# Reading a minibinder's interface with thioredoxin

The target is thioredoxin from the Terrabacteria group.

Target sequence: MMSNVKEFTDENFDIELKNTTDPVIVDFFAPWCGHCRTQGPIIDKLADELDGKAVVAKLNVDENREKAAEFFISGIPAILVFKNGKLVEQKAGVQQLEELKKLVSKHENN

Starting binder sequence: SYYDYLPPLLEYVMEKNRKEYEKHKGEVDRALELVKEGKFKEALDILAELVKENPDNKFLIQMYRIVANAVKQQQ

Predicted complex (target, then binder):
């Protein structure tokens, strides 16, 4: 089954941010994290709803520790929103779909 | 739990900065042990003093900021 959620890594993170002027929302997660498994389906639905309007991505912190350290990720899941390459939102813990939509829409025309 | 990633992340930062870590090994090891015990504020107090004494040390600042976020999220 294909997913609209992009996979970000330590290697592609900066390039992916540069490739768009749309908001970018990233779910920082790990496969062993129970709350992250709650967040995942919500991120999937967000990606389907925002296709063409925002980049929705995930980053596995076990495999991509440089970015997790760069953004001081002290716990997961963590939701980060970027616009024009800059971090503009950071939320700790599971965020529901409507909250995620608000975070993204806040920065659609920055 | 939410903080289960914290000790592995700190250990990663320590490994990436081995030379700087070795210079402050005693205090950094104590801070990590406090984090593992869930005593984030006590760990932060140690790291805050290290940063005060070494204000341009990027390794110590990174350790401090990670633990500071954990303390903030506990509140």
């Amino acid at each position: 089954m294909m997913s609209n959620v992009k996979e970000f890594t330590d290697e592609n993170f900066d390039i992916e941010l540069k490739n768009t002027t749309d908001p970018v929302i990233v779910d920082f997660f790990a496969p062993w994290c129970g709350h992250c498994r709650t967040q995942g389906p919500i991120i999937d639905k967000l990606a389907d709803e925002l296709d063409g309007k925002a980049v929705v991505a995930k980053l596995n912190v076990d495999e991509n520790r440089e970015k997790a350290a760069e953004f001081f990720i002290s716990g997961i899941p963590a939701i980060l929103v970027f616009k024009n390459g800059k971090l503009v939102e950071q939320k700790a813990g599971v965020q529901q779909l409507e909250e995620l939509k608000k975070l993204v829409s806040k920065h659609e025309n920055n | 739990s939410y903080y289960d990633y914290l000790p592995p992340l700190l250990e990663y930062v320590m490994e990436k900065n081995r030379k700087e870590y070795e210079k402050h090994k005693g205090e950094v090891d104590r801070a990590l042990e406090l984090v593992k015990e869930g005593k984030f504020k006590e760990a932060l107090d140690i790291l805050a003093e290290l940063v005060k004494e070494n204000p341009d040390n990027k390794f110590l600042i990174q350790m401090y900021r990670i633990v500071a976020n954990a303390v903030k999220q506990q509140q």

All structures and binding outcomes here come from computer predictions of the interface, not from measurements.

## The binder's opening loop and first helix

Q: Binder Y3 grazes target S74, while Y5 rests on target W32, V61, A68 and I76 and hydrogen-bonds to the V61 backbone. What follows from Y to G at position 3 with Y to F at position 5?

A: This mutant is predicted to boost binding and becomes the current lead. G3 makes no steady contact, F5 lies against target W32, V61 and I73 through I76, and binder Y2 lets go of G75 and I76. The ring may be better seated, but this mutant alone cannot assign the credit.

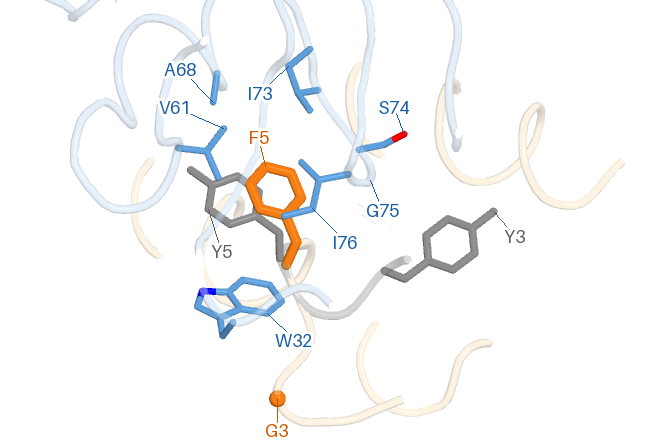
Y to G at position 3 and Y to F at position 5 near target W32, V61 and I73 through I76, with old side chains gray, new ones orange and target residues blue. Only one of the repeated predictions is pictured each time, with dashes for its possible hydrogen bonds; some don't hold up in repeat predictions, and the text doesn't count them.

Q: Binder L9 sits against target A68 and A69. How does L to I at position 9 fare?

A: Predicted binding diminishes, so L9 stays. I9 touches target R65 and A69 but not A68, and binder Q62 stops packing against A69. Isoleucine branches closer to the backbone, which may suit this spot less well.

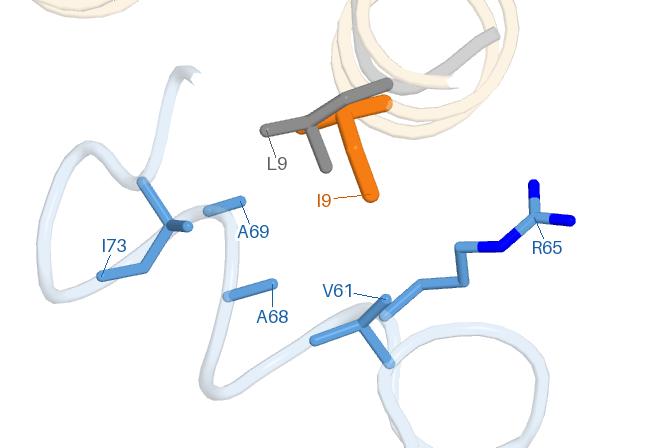
L to I at position 9, with target R65, A68 and A69.

## Around target A69 and F72

Q: Binder Y12 leans on target R65 and E66, and I66, in the fourth helix, on target F72. What about Y to Q at position 12 plus I to L at position 66?

A: The pair is predicted to diminish binding sharply and is dropped. The model cannot place this binder reliably, so losing the aromatic ring and reshaping the F72 contact both remain possible causes.

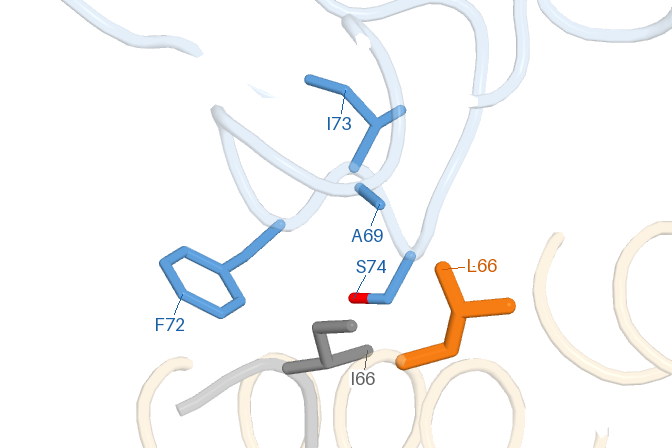
I to L at position 66, beside target A69, F72 and S74.

Q: Binder Q62 hydrogen-bonds to the backbone of target A69 and touches A69 and F72. What does Q to E at position 62 do?

A: A steep fall in binding is predicted, and Q62 stays. E62 retains only the F72 contact, although binder K16 gains a salt bridge to target E66. Glutamate lacks the amide that lets glutamine donate a hydrogen bond to a backbone carbonyl, and its charge may clash with target E70.

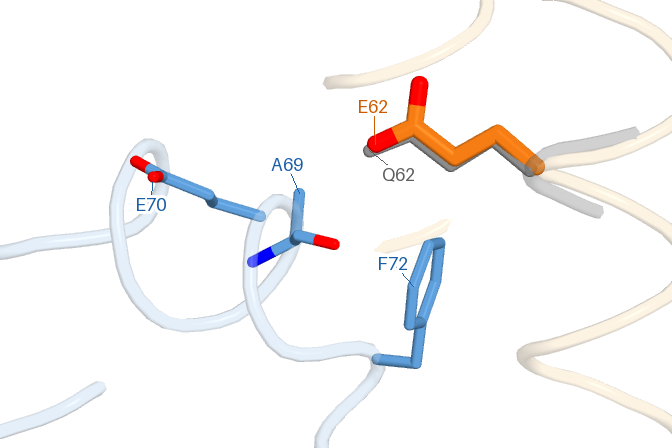
Q to E at position 62, with target A69, E70 and F72.

## The surface between target W32 and S74

Q: Binder F5 nestles among target W32, V61 and I73 through I76. What happens with F to Y at position 5?

A: Restoring tyrosine is predicted to boost binding, and this mutant takes over as the current lead, with G3 retained. Y5 keeps all those contacts and adds a hydrogen bond to the backbone of target I73. The hydroxyl probably anchors a ring that already fits.

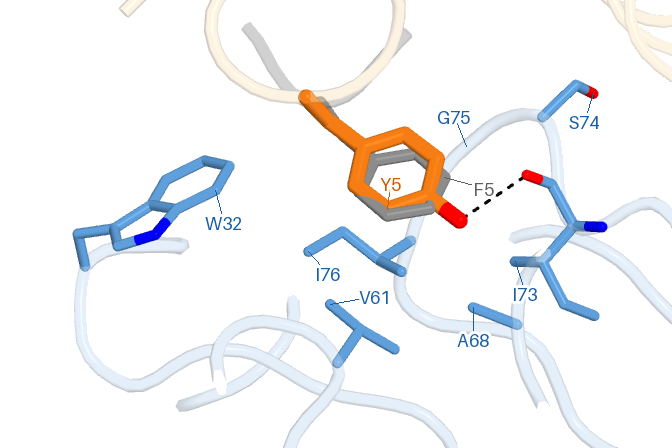
F to Y at position 5, among target W32, V61, I73 and I76.

Q: Binder L9 still covers target A68 and A69. What is the effect of L to N at position 9?

A: Binding is predicted to diminish greatly, and the current lead stands. No trustworthy arrangement of the complex emerges. In this sequence context, asparagine may give up leucine's nonpolar contact without finding partners for its amide.

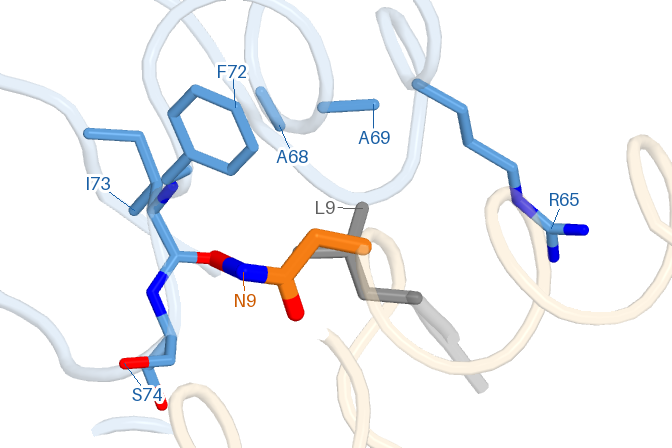
L to N at position 9, near target A68, A69 and I73.

Q: Binder D4 lies against target W32, and binder R65 against target F72. How do D to M at position 4 and R to M at position 65 fare together?

A: They are predicted to diminish binding severely, and neither is kept. M65 still meets F72, but M4 leaves W32 and only brushes target S74. Binder Y5 loses its contacts with target I73 and S74, including the hydrogen bond. The start of the first helix seems to shift, though either mutation could be responsible.

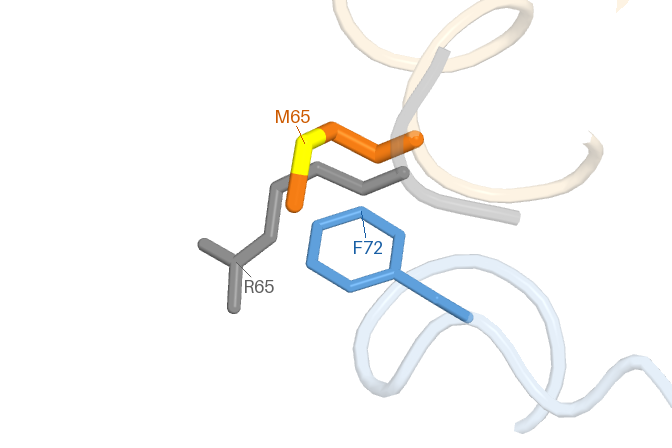
R to M at binder position 65, beside target F72.

## The fourth helix and the target's loop

Q: Binder I66 contacts target F72 and S74. What comes of I to V at position 66?

A: The mutation is predicted to diminish binding, so I66 remains. V66 reaches F72 but not S74. With one carbon fewer, it probably fills the space less completely.

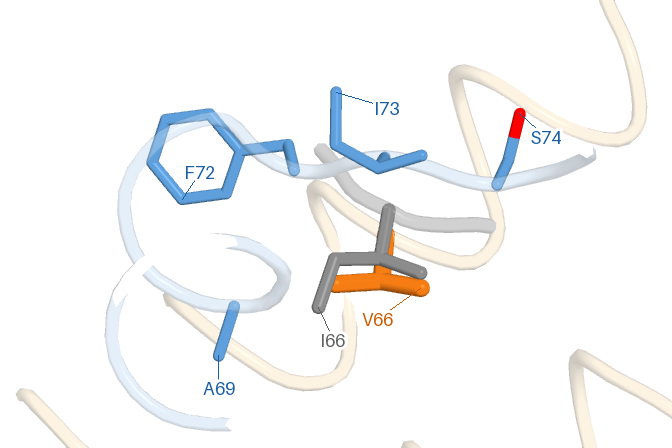
I to V at position 66, with target F72 and S74.

Q: Binder Q73 hydrogen-bonds to target S74 and rests on A92. What does Q to E at position 73 bring?

A: A boost in binding is predicted, making this mutant the current lead. E73 has the same partners, so the contacts do not explain the gain. A carboxylate may simply accept the serine's hydrogen bond more strongly.

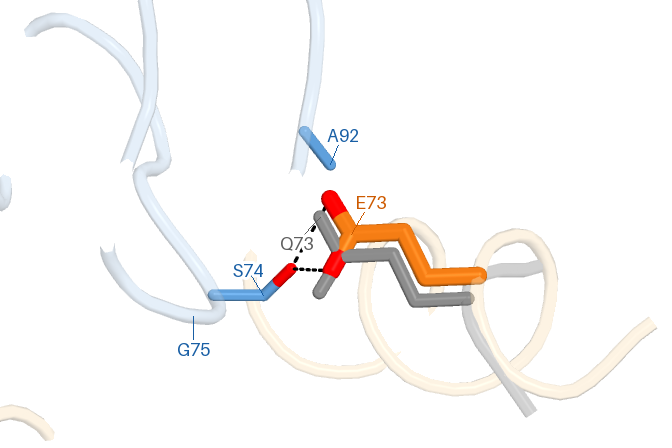
Q to E at position 73, near target S74, G75 and A92.

Q: Binder R65 lies along target F72. How does R to K at position 65 compare?

A: Predicted binding is essentially unchanged, and the current lead keeps arginine. K65 also rests on F72, suggesting that either long, positively charged side chain can serve.

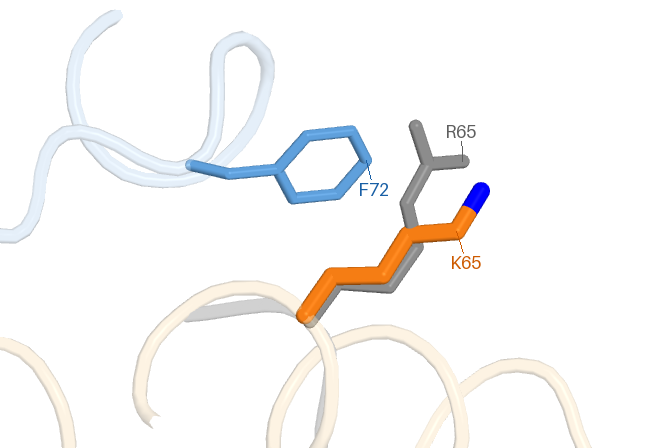
R to K at binder position 65, next to target F72.

## The chain's start and the target's W32 and S74

Q: Binder D4 touches target W32. What about D to E at position 4?

A: The prediction is for about the same binding, so D4 stays. E4 maintains the W32 contact, and the site apparently has room for a longer acidic residue.

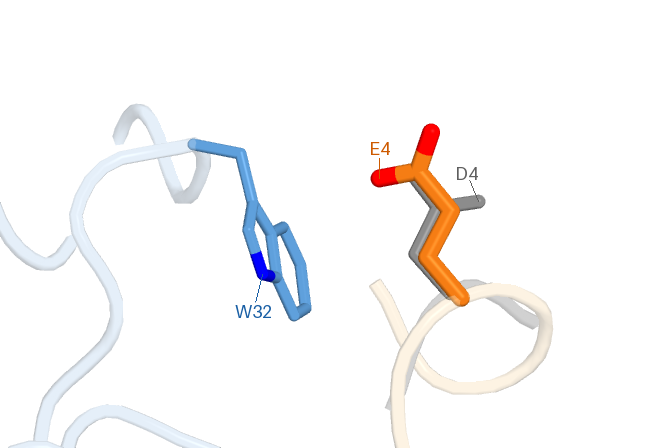
D to E at position 4, beside target W32.

Q: Binder G3, in the opening loop, has no lasting contact with the target. What follows from G to Y at position 3?

A: This reversal is predicted to diminish binding, so glycine is retained. Y3 only skims target S74. Binder Y2 gains contacts with target I76 and A92, including a backbone hydrogen bond to I76, but Y5 loses I73, its hydrogen bond there, and S74. Glycine may help indirectly, by letting the loop bend so that Y5 sits well.

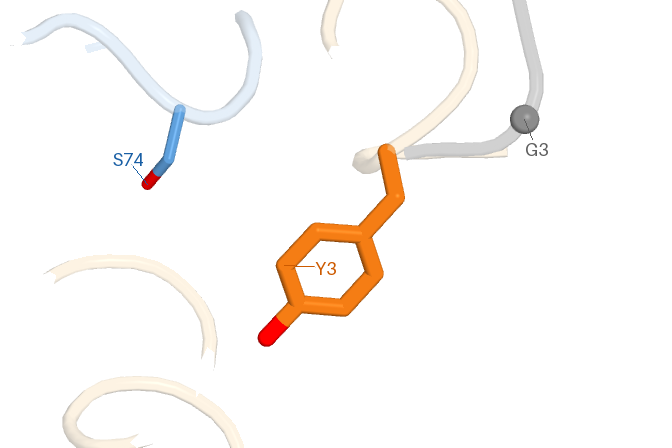
G to Y at position 3 near target S74, with the old binder superimposed on the new pose.

Q: Binder S1 brushes target W32, while E73 hydrogen-bonds to target S74 and touches A92. What results from S to I at position 1 with E to D at position 73?

A: Together they are predicted to diminish binding and are set aside. I1 finds no steady partner, and D73 holds the S74 bond but loses A92. Aspartate's shorter reach is a plausible cause, though it is not tested alone.

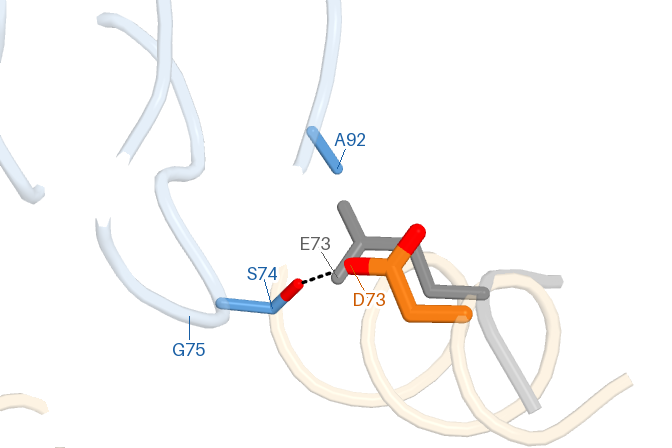
E to D at position 73, with target S74, G75 and A92.

Q: Binder L6 sits against target S74. What does L to K at position 6 do?

A: It is predicted to diminish binding drastically, so L6 stays. The binder's placement becomes too uncertain to read contacts from. A charge may be costly where leucine lies tucked against the target's loop.

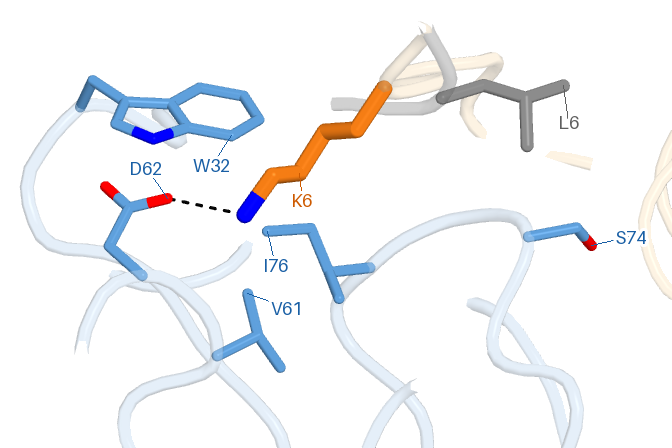
L to K at position 6, near target W32, S74 and I76.

Q: With binder D4 on target W32 and L6 on target S74, what happens after D to R at position 4 and L to R at position 6?

A: A large loss of binding is predicted, and both are discarded. The model settles on no dependable complex. The result fits the idea that position 6 tolerates positive charge poorly, but the share due to R4 is unknown.

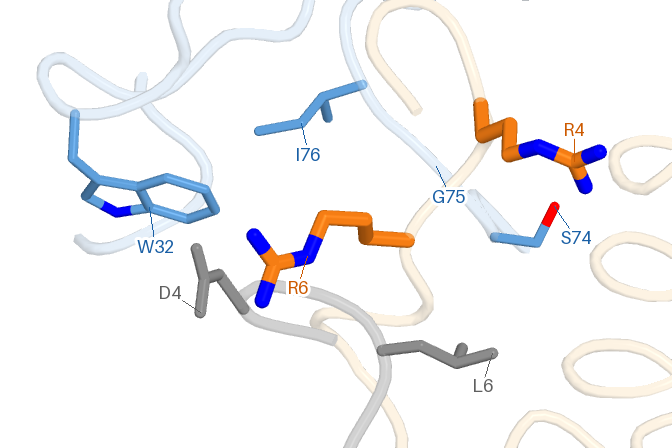
D to R at position 4 and L to R at position 6 near target W32 and S74, with the mutant overlaid on the earlier design's pose.

## Along the target helix that holds R65 and A69

Q: Binder Y2 touches target S74, and L9 covers target A68 and A69. How do Y to H at position 2 and L to A at position 9 fare?

A: Predicted binding diminishes steeply, leaving the current lead in place. H2 has no steady contact, while A9 still meets both alanines. Binder P7, P8 and Y12 pick up target S74, R65 and A69 respectively, but Y5 loses V61 and I73, hydrogen bond included. The smaller side chains may let the helix slide, though their effects cannot be separated.

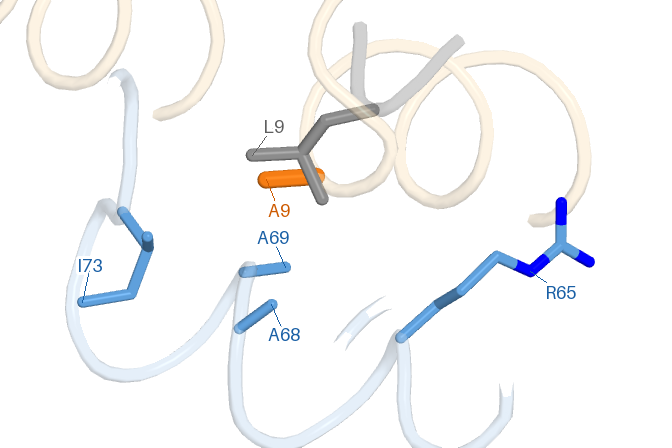
L to A at position 9, with target R65, A68 and A69.

Q: Binder V13 grazes target A69, and binder R65 rests on target F72. What about V to A at position 13 with R to H at position 65?

A: This mutant is predicted to diminish binding greatly and is not kept. A13 makes no lasting contact, while H65 stays on F72. Such small contact changes do not explain the drop, and either mutation may contribute.

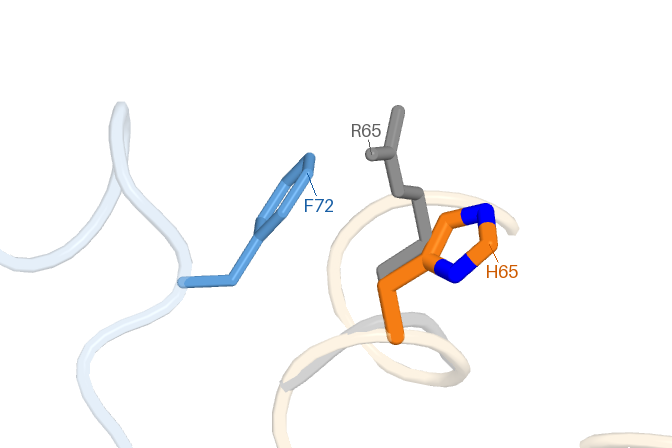
R to H at binder position 65, against target F72.

Q: Binder P8 lightly touches target R65, and L9 lies on target A68 and A69. What comes of P to K at position 8 with L to N at position 9?

A: The combination is predicted to boost binding and becomes the current lead. The K8 backbone hydrogen-bonds to target R65, N9 bonds to the backbones of target A68 and I73, and binder Y12 gains A69. Y5 gives up its bond to I73 and its contacts with S74 and G75. N9 fared badly in an earlier lead with P8 and Q73, so context matters. Replacing the rigid proline may let the amide reach its partners, but K8 is never tested alone.

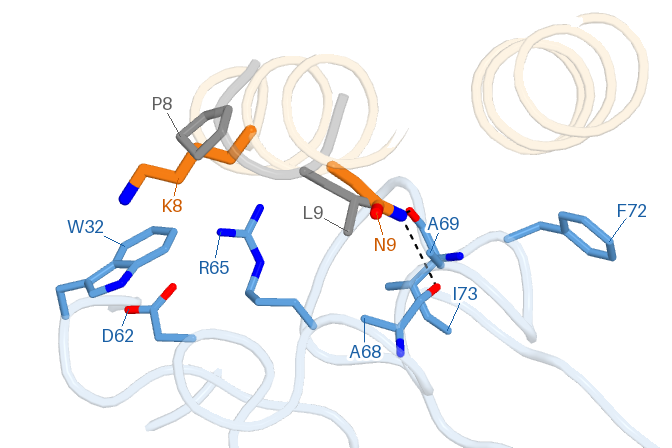
P to K at position 8 and L to N at position 9, near target R65, A68, A69 and I73.

## What this target wants from a binder

That last mutant is the best overall. It differs from the start by G3, K8, N9 and E73, and it is predicted to bind far better, with a confidently modelled interface.

Final binder sequence: SYGDYLPKNLEYVMEKNRKEYEKHKGEVDRALELVKEGKFKEALDILAELVKENPDNKFLIQMYRIVANAVKEQQ

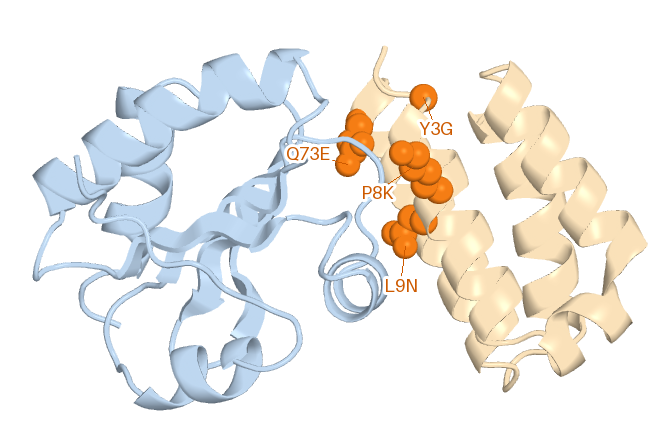
The whole final complex, with the target pale blue, the binder pale orange and side chains that differ from the start as orange spheres.

In the first helix, the predictions favor tyrosine at position 5, against target W32, V61, I73 and I76, with a flexible glycine at position 3 just before the helix. Position 4 accepts either acidic residue beside target W32, and position 6 suits leucine against target S74. Position 9 does best as asparagine bonded to the target's backbone, but only in the design that also has K8; with P8, leucine is preferred. Y12 covers target R65, E66 and A69, though its contribution is not isolated.

In the fourth helix, the predictions favor surrounding target F72 with glutamine at position 62, arginine or lysine at 65 and isoleucine at 66. Binder N69 and A70, never varied, add hydrogen bonds to target F72 and S74. Position 73 prefers glutamate, which in the final design bonds to target S74 and the G75 backbone and reaches A92.

The predictions argue against tyrosine at binder position 3, positive charge at 6, isoleucine at 9, glutamate at 62 and the shorter valine at 66. They also caution against judging a residue apart from the sequence around it.